Scientist: The target is the type II toxin-antitoxin system MqsR family toxin, from Bacillales.
Target sequence: MPRIAEPREIIDFLTAVKHVAARPGGFDLIPRKETLNVLAEHGWGRSFPRTVVRSLTIRNYSHTDADRDRPGEIWVFGTRIQSVSFYIKLKLDRVDGRHMVRCLSFHPEREGMEPLRFPYQVP
Starting binder, the first baseline: SDLVDQLSVDELELLDRIADSIGESTVAAVMGGGSSAEDKETMKYRLTKAAKDALYKAVEEILRAQ

Backbone model:
């Protein structure tokens, strides 16, 4: 069961993500087939997901999952791009003593996936 | 000390934006052009986090006094 993090926790996560992703080598787009296909379809460079991730707010937060294979958690966000809901999975990771943002997924929401929830997207 | 959690999402985001502004301004004031962009980002993050912790503490003290 995914958990819903508290607002302060989400805001703190996003602060860390934005600062780490701003550093050279701080953002790692995982080359999943679905992610690469959507970039090619739109003519977006591999830096486009970094730009989108750096603009996320708590209103884009959906839920937090445990990483089944490794320590740490996977943070799921959603945003609309060109009227399509995109599914974004992020993890703050440490590699060789440096923090890194891993973008594990960046692609349109599809049927059969864990649904996006927006617990804090409210007027 | 969780009185800050009584703030709305908008108020929490405002505090985050203020802390980020403090971090940015402080780096601009105290780090020279000889510092690398990476060093400046690292320091900005540390200062932003410190500013946010101080803001939370101050807000909590105000709320507790009411």
């Amino acid at each position: 069961m995914p958990r819903i993090a508290e607002p302060r926790e989400i805001i703190d996560f996003l602060t860390a993500v934005k600062h780490v992703a701003a550093r050279p080598g701080g953002f790692d787009l995982i080359p999943r087939k679905e992610t690469l296909n959507v970039l090619a379809e739109h003519g977006w460079g591999r830096s486009f997901p970094r730009t989108v991730v750096r603009s996320l707010t708590i209103r884009n937060y959906s839920h937090t999952d445990a990483d089944r294979d490794r320590p740490g958690e996977i943070w799921v966000f959603g945003t609309r791009i060109q009227s399509v809901s995109f599914y974004i999975k992020l993890k703050l990771d440490r590699v060789d003593g440096r923090h890194m943002v891993r973008c594990l997924s960046f692609h349109p929401e599809r049927e059969g996936m864990e649904p996006l929830r927006f617990p804090y997207q409210v007027p | 000390s969780d009185l800050v959690d009584q703030l709305s999402v908008d108020e929490l985001e405002l505090l985050d934006r203020i802390a980020d502004s403090i971090g940015e301004s402080t780096v601009a004031a105290v780090m020279g052009g000889g510092s690398s962009a990476e060093d400046k980002e690292t320091m900005k993050y540390r200062l932003t986090k410190a500013a946010k912790d101080a803001l939370y503490k101050a807000v909590e003290e105000i709320l507790r006094a009411q």
The structures and the effects on binding here are all a prediction model's reasonable guesses; nothing has been measured. The first mutant has three substitutions in the binder: Asp20 to Glu in helix 1, and Lys44 to Leu and Lys52 to Ile in helix 2. In the baseline, Asp20 hydrogen-bonds to the target's His19, Lys44 lies against His19, and Lys52 forms a salt bridge with the target's Asp12 and a hydrogen bond to Thr15. What happens?

Colleague: The mutant is predicted to diminish binding greatly, so the baseline stays. The model gives no reliable pose, so there are no new contacts to read. One likely factor is that isoleucine has no charge with which to answer Asp12, but three substitutions came together and none can be singled out.

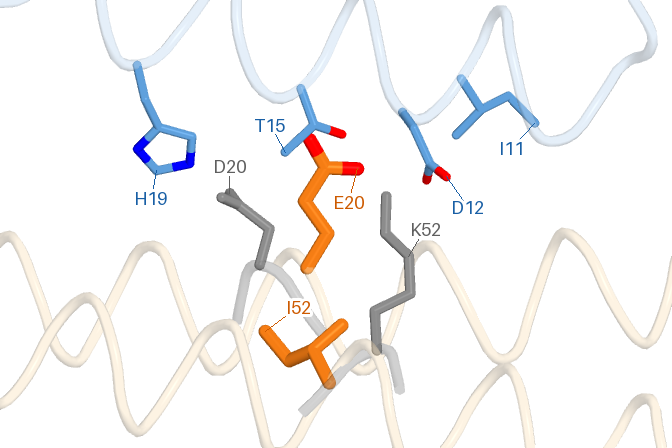
Binder substitutions Lys52 to Ile and Asp20 to Glu, laid onto the earlier design's pose, with old side chains gray, new ones orange, and the target's Ile11, Asp12, Thr15 and His19 blue. The close-ups each come from a single predicted structure, whose polar contacts are dashed; the text counts only contacts that most of the models share.

Scientist: Next is Glu38 to Arg alone, at the start of the binder's helix 2. Glu38 forms a salt bridge with the target's Arg98. How does the reversed charge fare?

Colleague: Predicted binding is sharply reduced, and the baseline is kept. Again the pose can't be trusted. Since this is a single substitution, the loss belongs to position 38. Arginine would probably repel the positive charge of Arg98, where glutamate attracts it.

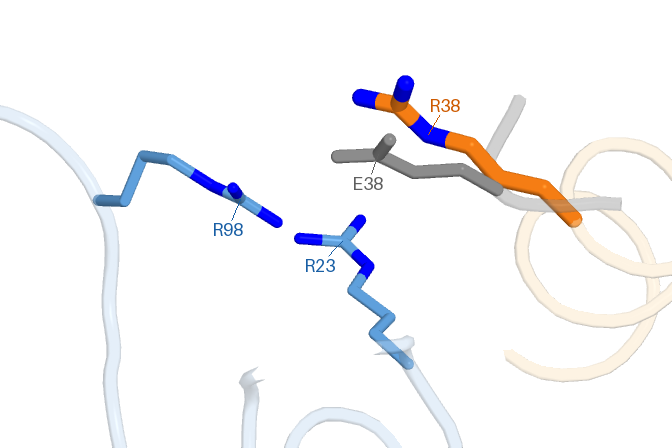
Binder substitution Glu38 to Arg, shown with the target's Arg23 and Arg98.

Scientist: Now Lys52 to Arg, alone. The lysine has its salt bridge to the target's Asp12 and its hydrogen bond to Thr15. Both side chains are positive, so does the swap matter?

Colleague: A great deal: the modelled interaction gets much stronger, and this mutant becomes the baseline. Arg52 keeps both of those contacts and also rests against the target's Ile11. A few contacts elsewhere drop out, including one between the binder's Val9 and the target's Pro7. The larger arginine probably gains by covering more of the surface while still pairing with Asp12.

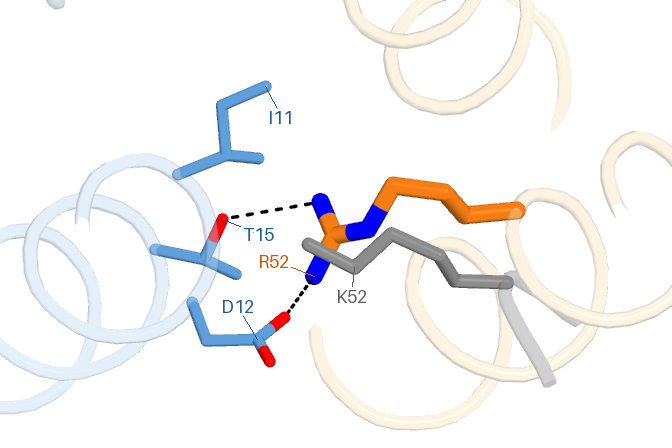
Binder substitution Lys52 to Arg, shown with the target's Ile11, Asp12 and Thr15.

Scientist: With Arg52 in place, take Asp2 to Tyr. Asp2 sits in the loop before helix 1 and makes a salt bridge with the target's Arg8.

Colleague: This one is predicted to diminish binding, plainly though not drastically, and it isn't carried forward. Tyr2 finds no lasting contact on the target. Its ring has no negative charge to hold Arg8, which is the likely reason.

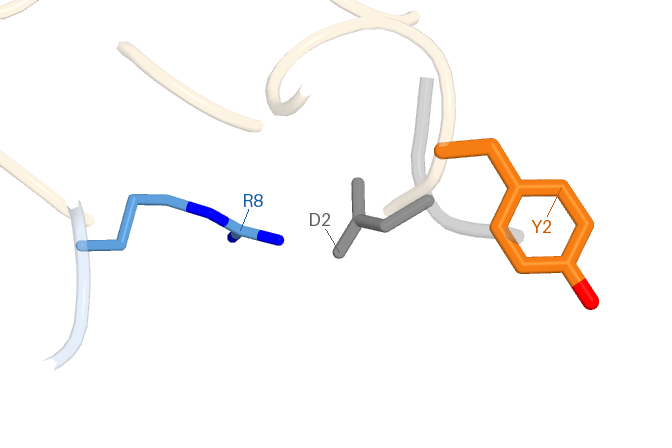
Binder substitution Asp2 to Tyr, shown with the target's Arg8.

Scientist: The next mutant pairs Glu38 to Asp with Arg52 to Lys. In the current baseline, Glu38 forms a salt bridge with the target's Arg23, while Arg52 touches Ile11, bridges to Asp12 and hydrogen-bonds to Thr15.

Colleague: The modelled interaction gets weaker, and the baseline stands. Asp38 still bridges to Arg23 and also touches Pro24. Lys52 keeps Asp12 and Thr15 but loses Ile11. That fits the earlier gain from arginine at 52, though the share due to Asp38 remains unknown.

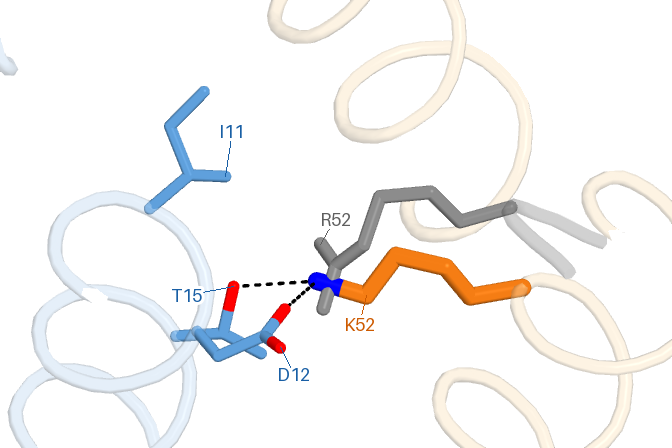
Binder substitution Arg52 to Lys, shown with the target's Ile11, Asp12 and Thr15.

Scientist: Three at once: Val9 to Asp in helix 1, with Thr42 to Trp and Tyr45 to Ile in helix 2. Val9 nestles against the target's Ile58 and Tyr120, Thr42 only grazes His19, and Tyr45 lies on Thr15 and His19.

Colleague: Predicted binding falls heavily, and the mutant is dropped. No dependable pose comes out. A charged aspartate is a poor match for the greasy Ile58, which may contribute, but the three effects can't be separated.

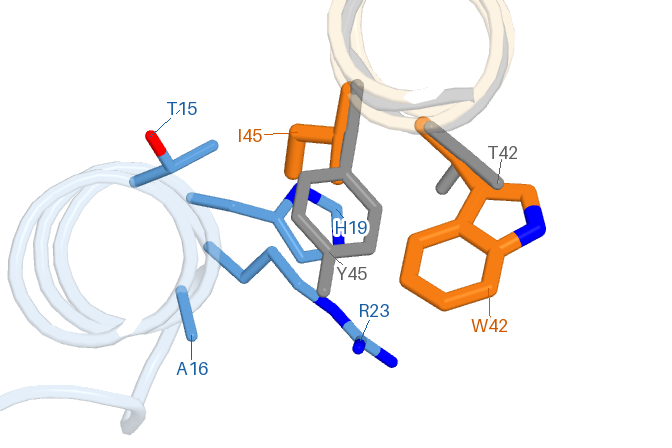
Binder substitutions Tyr45 to Ile and Thr42 to Trp, laid onto the earlier design's pose, with the target's Thr15, Ala16, His19 and Arg23.

Scientist: Back to the loop, with Asp2 to Leu and Asp5 to Tyr. Both aspartates form salt bridges with the target's Arg8.

Colleague: The pair is predicted to cost a large part of the binding, so the baseline holds. The pose is unreliable here too. The mutant removes both negative charges facing Arg8, a likely cause of the loss.

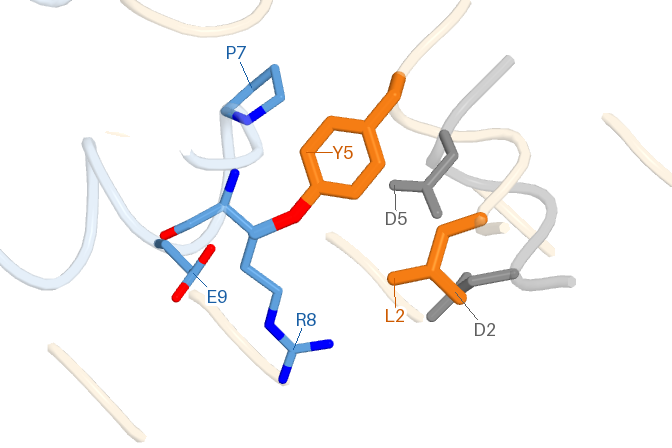
Binder substitutions Asp5 to Tyr and Asp2 to Leu, shown with the target's Pro7, Arg8 and Glu9.

Scientist: What if Asp2 stays, and the substitutions are Asp5 to Trp and Glu38 to Asp? Asp5 bridges to the target's Arg8, and Glu38 to Arg23.

Colleague: The modelled interaction is again far weaker, without a trustworthy pose, and the baseline is unchanged. Tryptophan can't replace aspartate's charge beside Arg8. That may be the larger problem, since Asp38 keeps the negative charge at its own site, but the pair doesn't prove it.

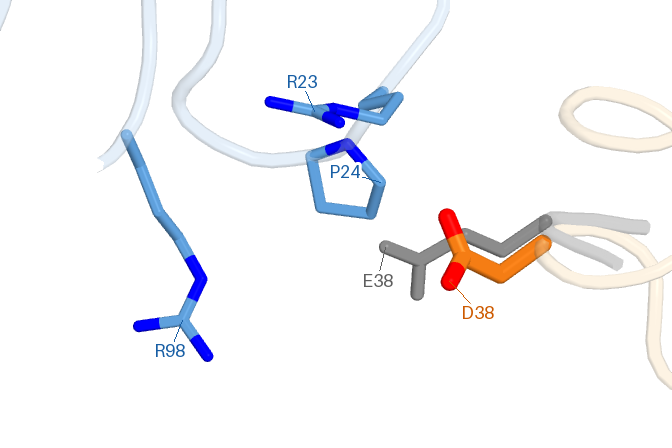
Binder substitution Glu38 to Asp, shown with the target's Arg23, Pro24 and Arg98.

Scientist: Further along helix 2, the next mutant has Lys49 to Leu and Tyr56 to Arg. Lys49 makes slight contact with the target's Thr15, and Tyr56 lies against Arg8.

Colleague: Binding is predicted to be weaker, by a clear but not huge margin, and the mutant is set aside. Leu49 has no lasting contact. Arg56 still touches Arg8 and gains a salt bridge with Asp12, but it also brings one positive charge close to another. That repulsion probably offsets the new bridge.

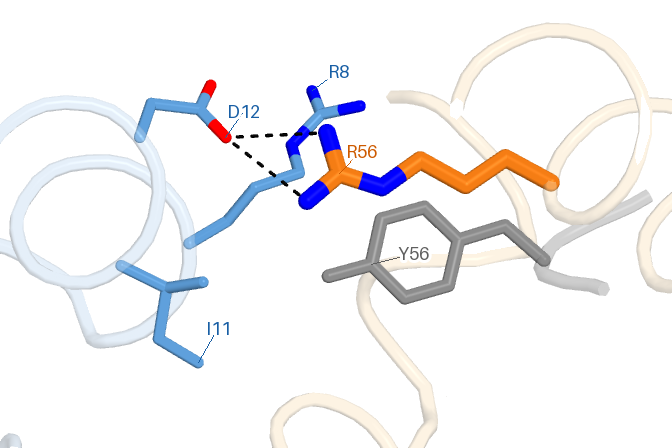
Binder substitution Tyr56 to Arg, shown with the target's Arg8, Ile11 and Asp12.

Scientist: And Tyr56 to Arg combined with Glu38 to Leu? The baseline has Tyr56 against Arg8 and Glu38 bridged to Arg23, both on the target.

Colleague: This is predicted to diminish binding severely, and the baseline remains. There is no pose to rely on. Leucine offers no charge to Arg23, a plausible part of the loss, with Arg56 perhaps adding to it.

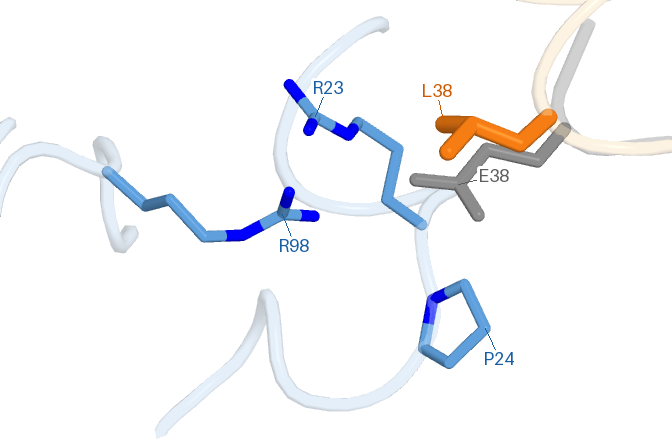
Binder substitution Glu38 to Leu, laid onto the earlier design's pose, with the target's Arg23, Pro24 and Arg98.

Scientist: A milder-looking pair is Asp2 to Ser and Tyr45 to Phe. Asp2 bridges to the target's Arg8, and Tyr45 sits on Thr15 and His19.

Colleague: Even so, predicted binding is greatly reduced, and the mutant goes no further. Phe45 keeps both of its neighbours, while Ser2 loses the salt bridge and merely grazes Arg8. The missing charge at 2 is the visible defect, but the contacts don't explain so large a drop.

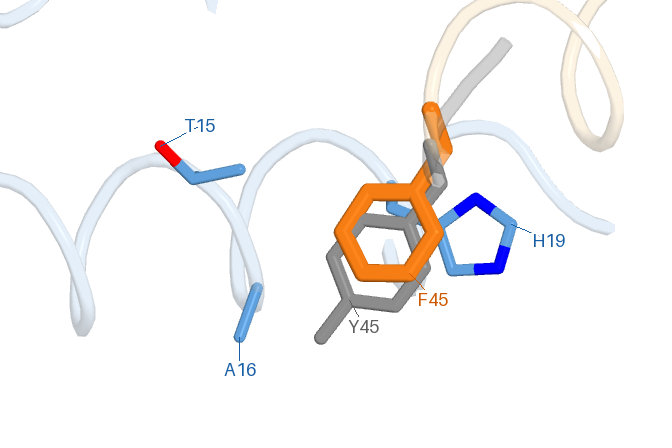
Binder substitution Tyr45 to Phe, shown with the target's Thr15, Ala16 and His19.

Scientist: Now Leu12 to Tyr and Asp16 to Met in helix 1, plus Tyr45 to His in helix 2. On the target, Leu12 touches Pro7 and Arg8, Asp16 has slight contact with Ile11 and Thr15, and Tyr45 covers Thr15 and His19.

Colleague: The modelled interaction is much weaker, and the baseline stays put. The pose isn't reliable. Bulkier tyrosine may not fit where leucine did, but the three substitutions can't be told apart.

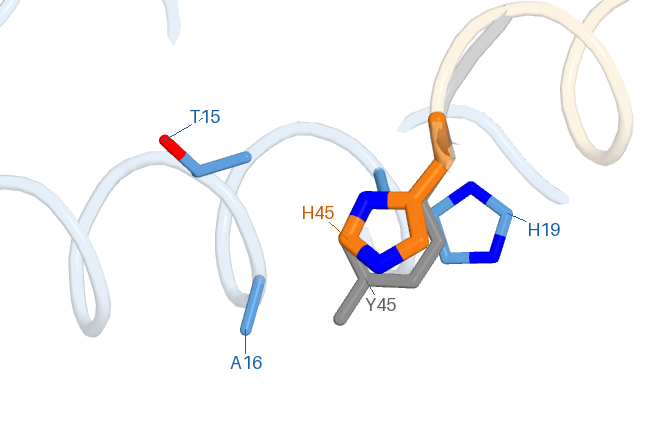
Binder substitution Tyr45 to His, laid onto the earlier design's pose, with the target's Thr15, Ala16 and His19.

Scientist: In helix 2, Thr42 to Asp comes with Lys49 to Val. Thr42 just reaches the target's His19, and Lys49 just reaches Thr15.

Colleague: Predicted binding is improved, and this mutant is the new baseline. Asp42 lies against His19 and forms a salt bridge with Arg23, while Val49 touches Thr15 as lightly as lysine did. The new charge pair is the likelier source of the gain, though Val49 isn't ruled out.

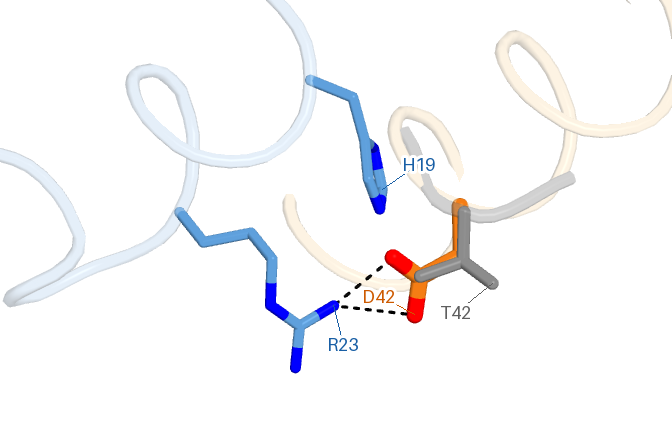
Binder substitution Thr42 to Asp, shown with the target's His19 and Arg23.

Scientist: On that baseline, the substitutions are Asp2 to Glu, Ser35 to Ala in a loop, and Arg46 to Ile in helix 2. Asp2 bridges to the target's Arg8 and rests against it; the other two have no lasting contact.

Colleague: The mutant is predicted to boost binding, and it takes over as the baseline. Glu2 keeps the salt bridge but not the closer packing, and Ala35 and Ile46 still touch nothing steadily. The contacts don't account for the gain, so it can't be assigned to any one substitution.

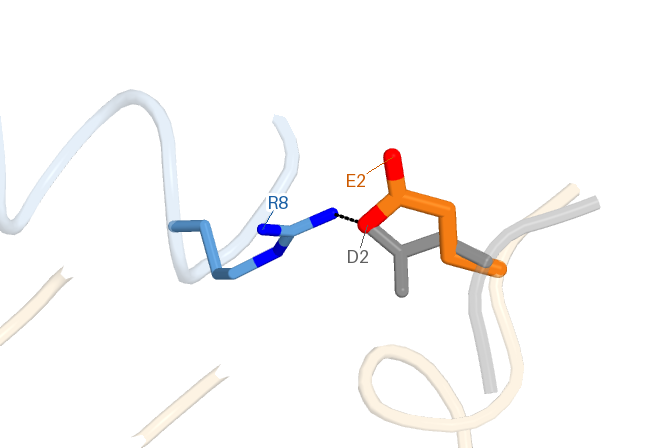
Binder substitution Asp2 to Glu, shown with the target's Arg8.

Scientist: Next come Leu12 to Ala and Glu13 to Val in helix 1, with Tyr56 to Phe in helix 2. Leu12 touches the target's Pro7 and Arg8, Glu13 lies on Ile58 and Arg59 and bridges to Arg59, and Tyr56 covers Arg8.

Colleague: Predicted binding drops a long way, and the baseline is retained. The pose can't be trusted. Valine can't pair with Arg59 and alanine covers less surface than leucine; either could matter, and the mutant doesn't say which.

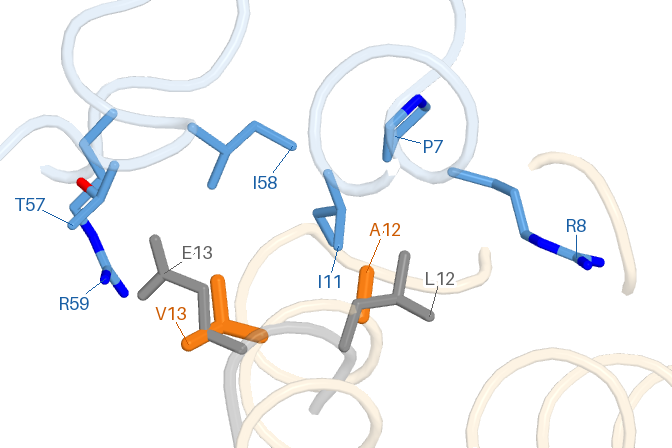
Binder substitutions Glu13 to Val and Leu12 to Ala, shown with the target's Pro7, Arg8, Ile11, Thr57, Ile58 and Arg59.

Scientist: And Asp20 to Gln alone, in helix 1? In the present baseline, Asp20 has no steady contact with the target.

Colleague: Predicted binding is essentially unchanged, so the baseline isn't replaced. Gln20 just brushes the target's Thr15. With no firm contact lost or gained, a flat result makes sense.

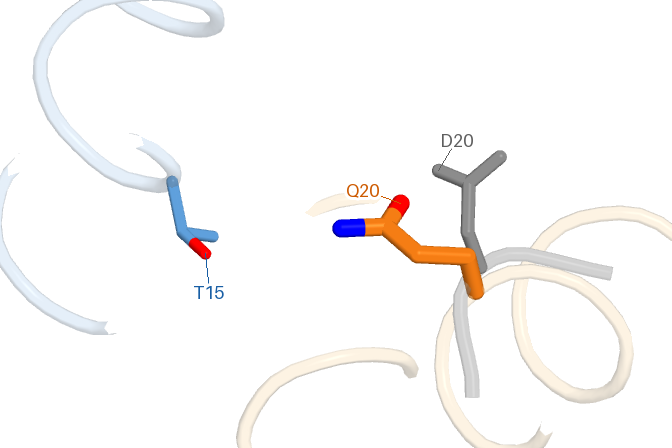
Binder substitution Asp20 to Gln, shown with the target's Thr15.

Scientist: Which design stands at the end?

Colleague: The one with Glu2, Ala35, Asp42, Ile46, Val49 and Arg52. Its predicted binding is far stronger than the starting design's.
Best design: SELVDQLSVDELELLDRIADSIGESTVAAVMGGGASAEDKEDMKYILTVAARDALYKAVEEILRAQ

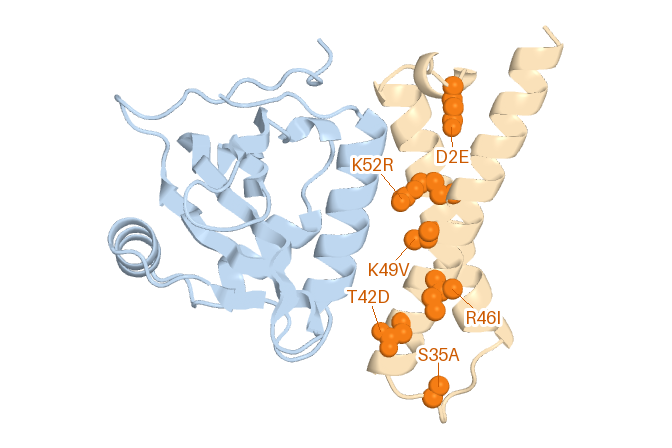
The whole final complex, with the target pale blue, the binder pale orange, and side chains that differ from the start as orange spheres.

Scientist: So what does this target want from a binder?

Colleague: The predictions favor negative charges facing its arginines. Binder positions 2 and 5 serve Arg8, positions 10 and 13 serve Arg59, and positions 38 and 42 serve Arg23. At 2, tyrosine alone weakens the modelled interaction, while glutamate appears in a mutant that improves it. At 38, arginine alone is very costly. Asp10 was never varied, and Asp5 and Glu13 changed only alongside others, so their individual worth is less certain.

Position 52 wants a positive side chain for Asp12, and arginine is favored over lysine, probably because it also covers Ile11.

Between the charges, Val9 and Leu12 supply greasy contact with Ile58, Tyr120 and Pro7, while Tyr45 and Tyr56 lay aromatic rings over His19 and Arg8. Every mutant that altered these four fared worse, but always with other substitutions present, so keeping them is the cautious choice rather than a proven need. Position 20 looks tolerant, at least of glutamine.

What to avoid is positive charge at 38, loss of the acid at 2, and, more tentatively, uncharged side chains at 5 or arginine at 56.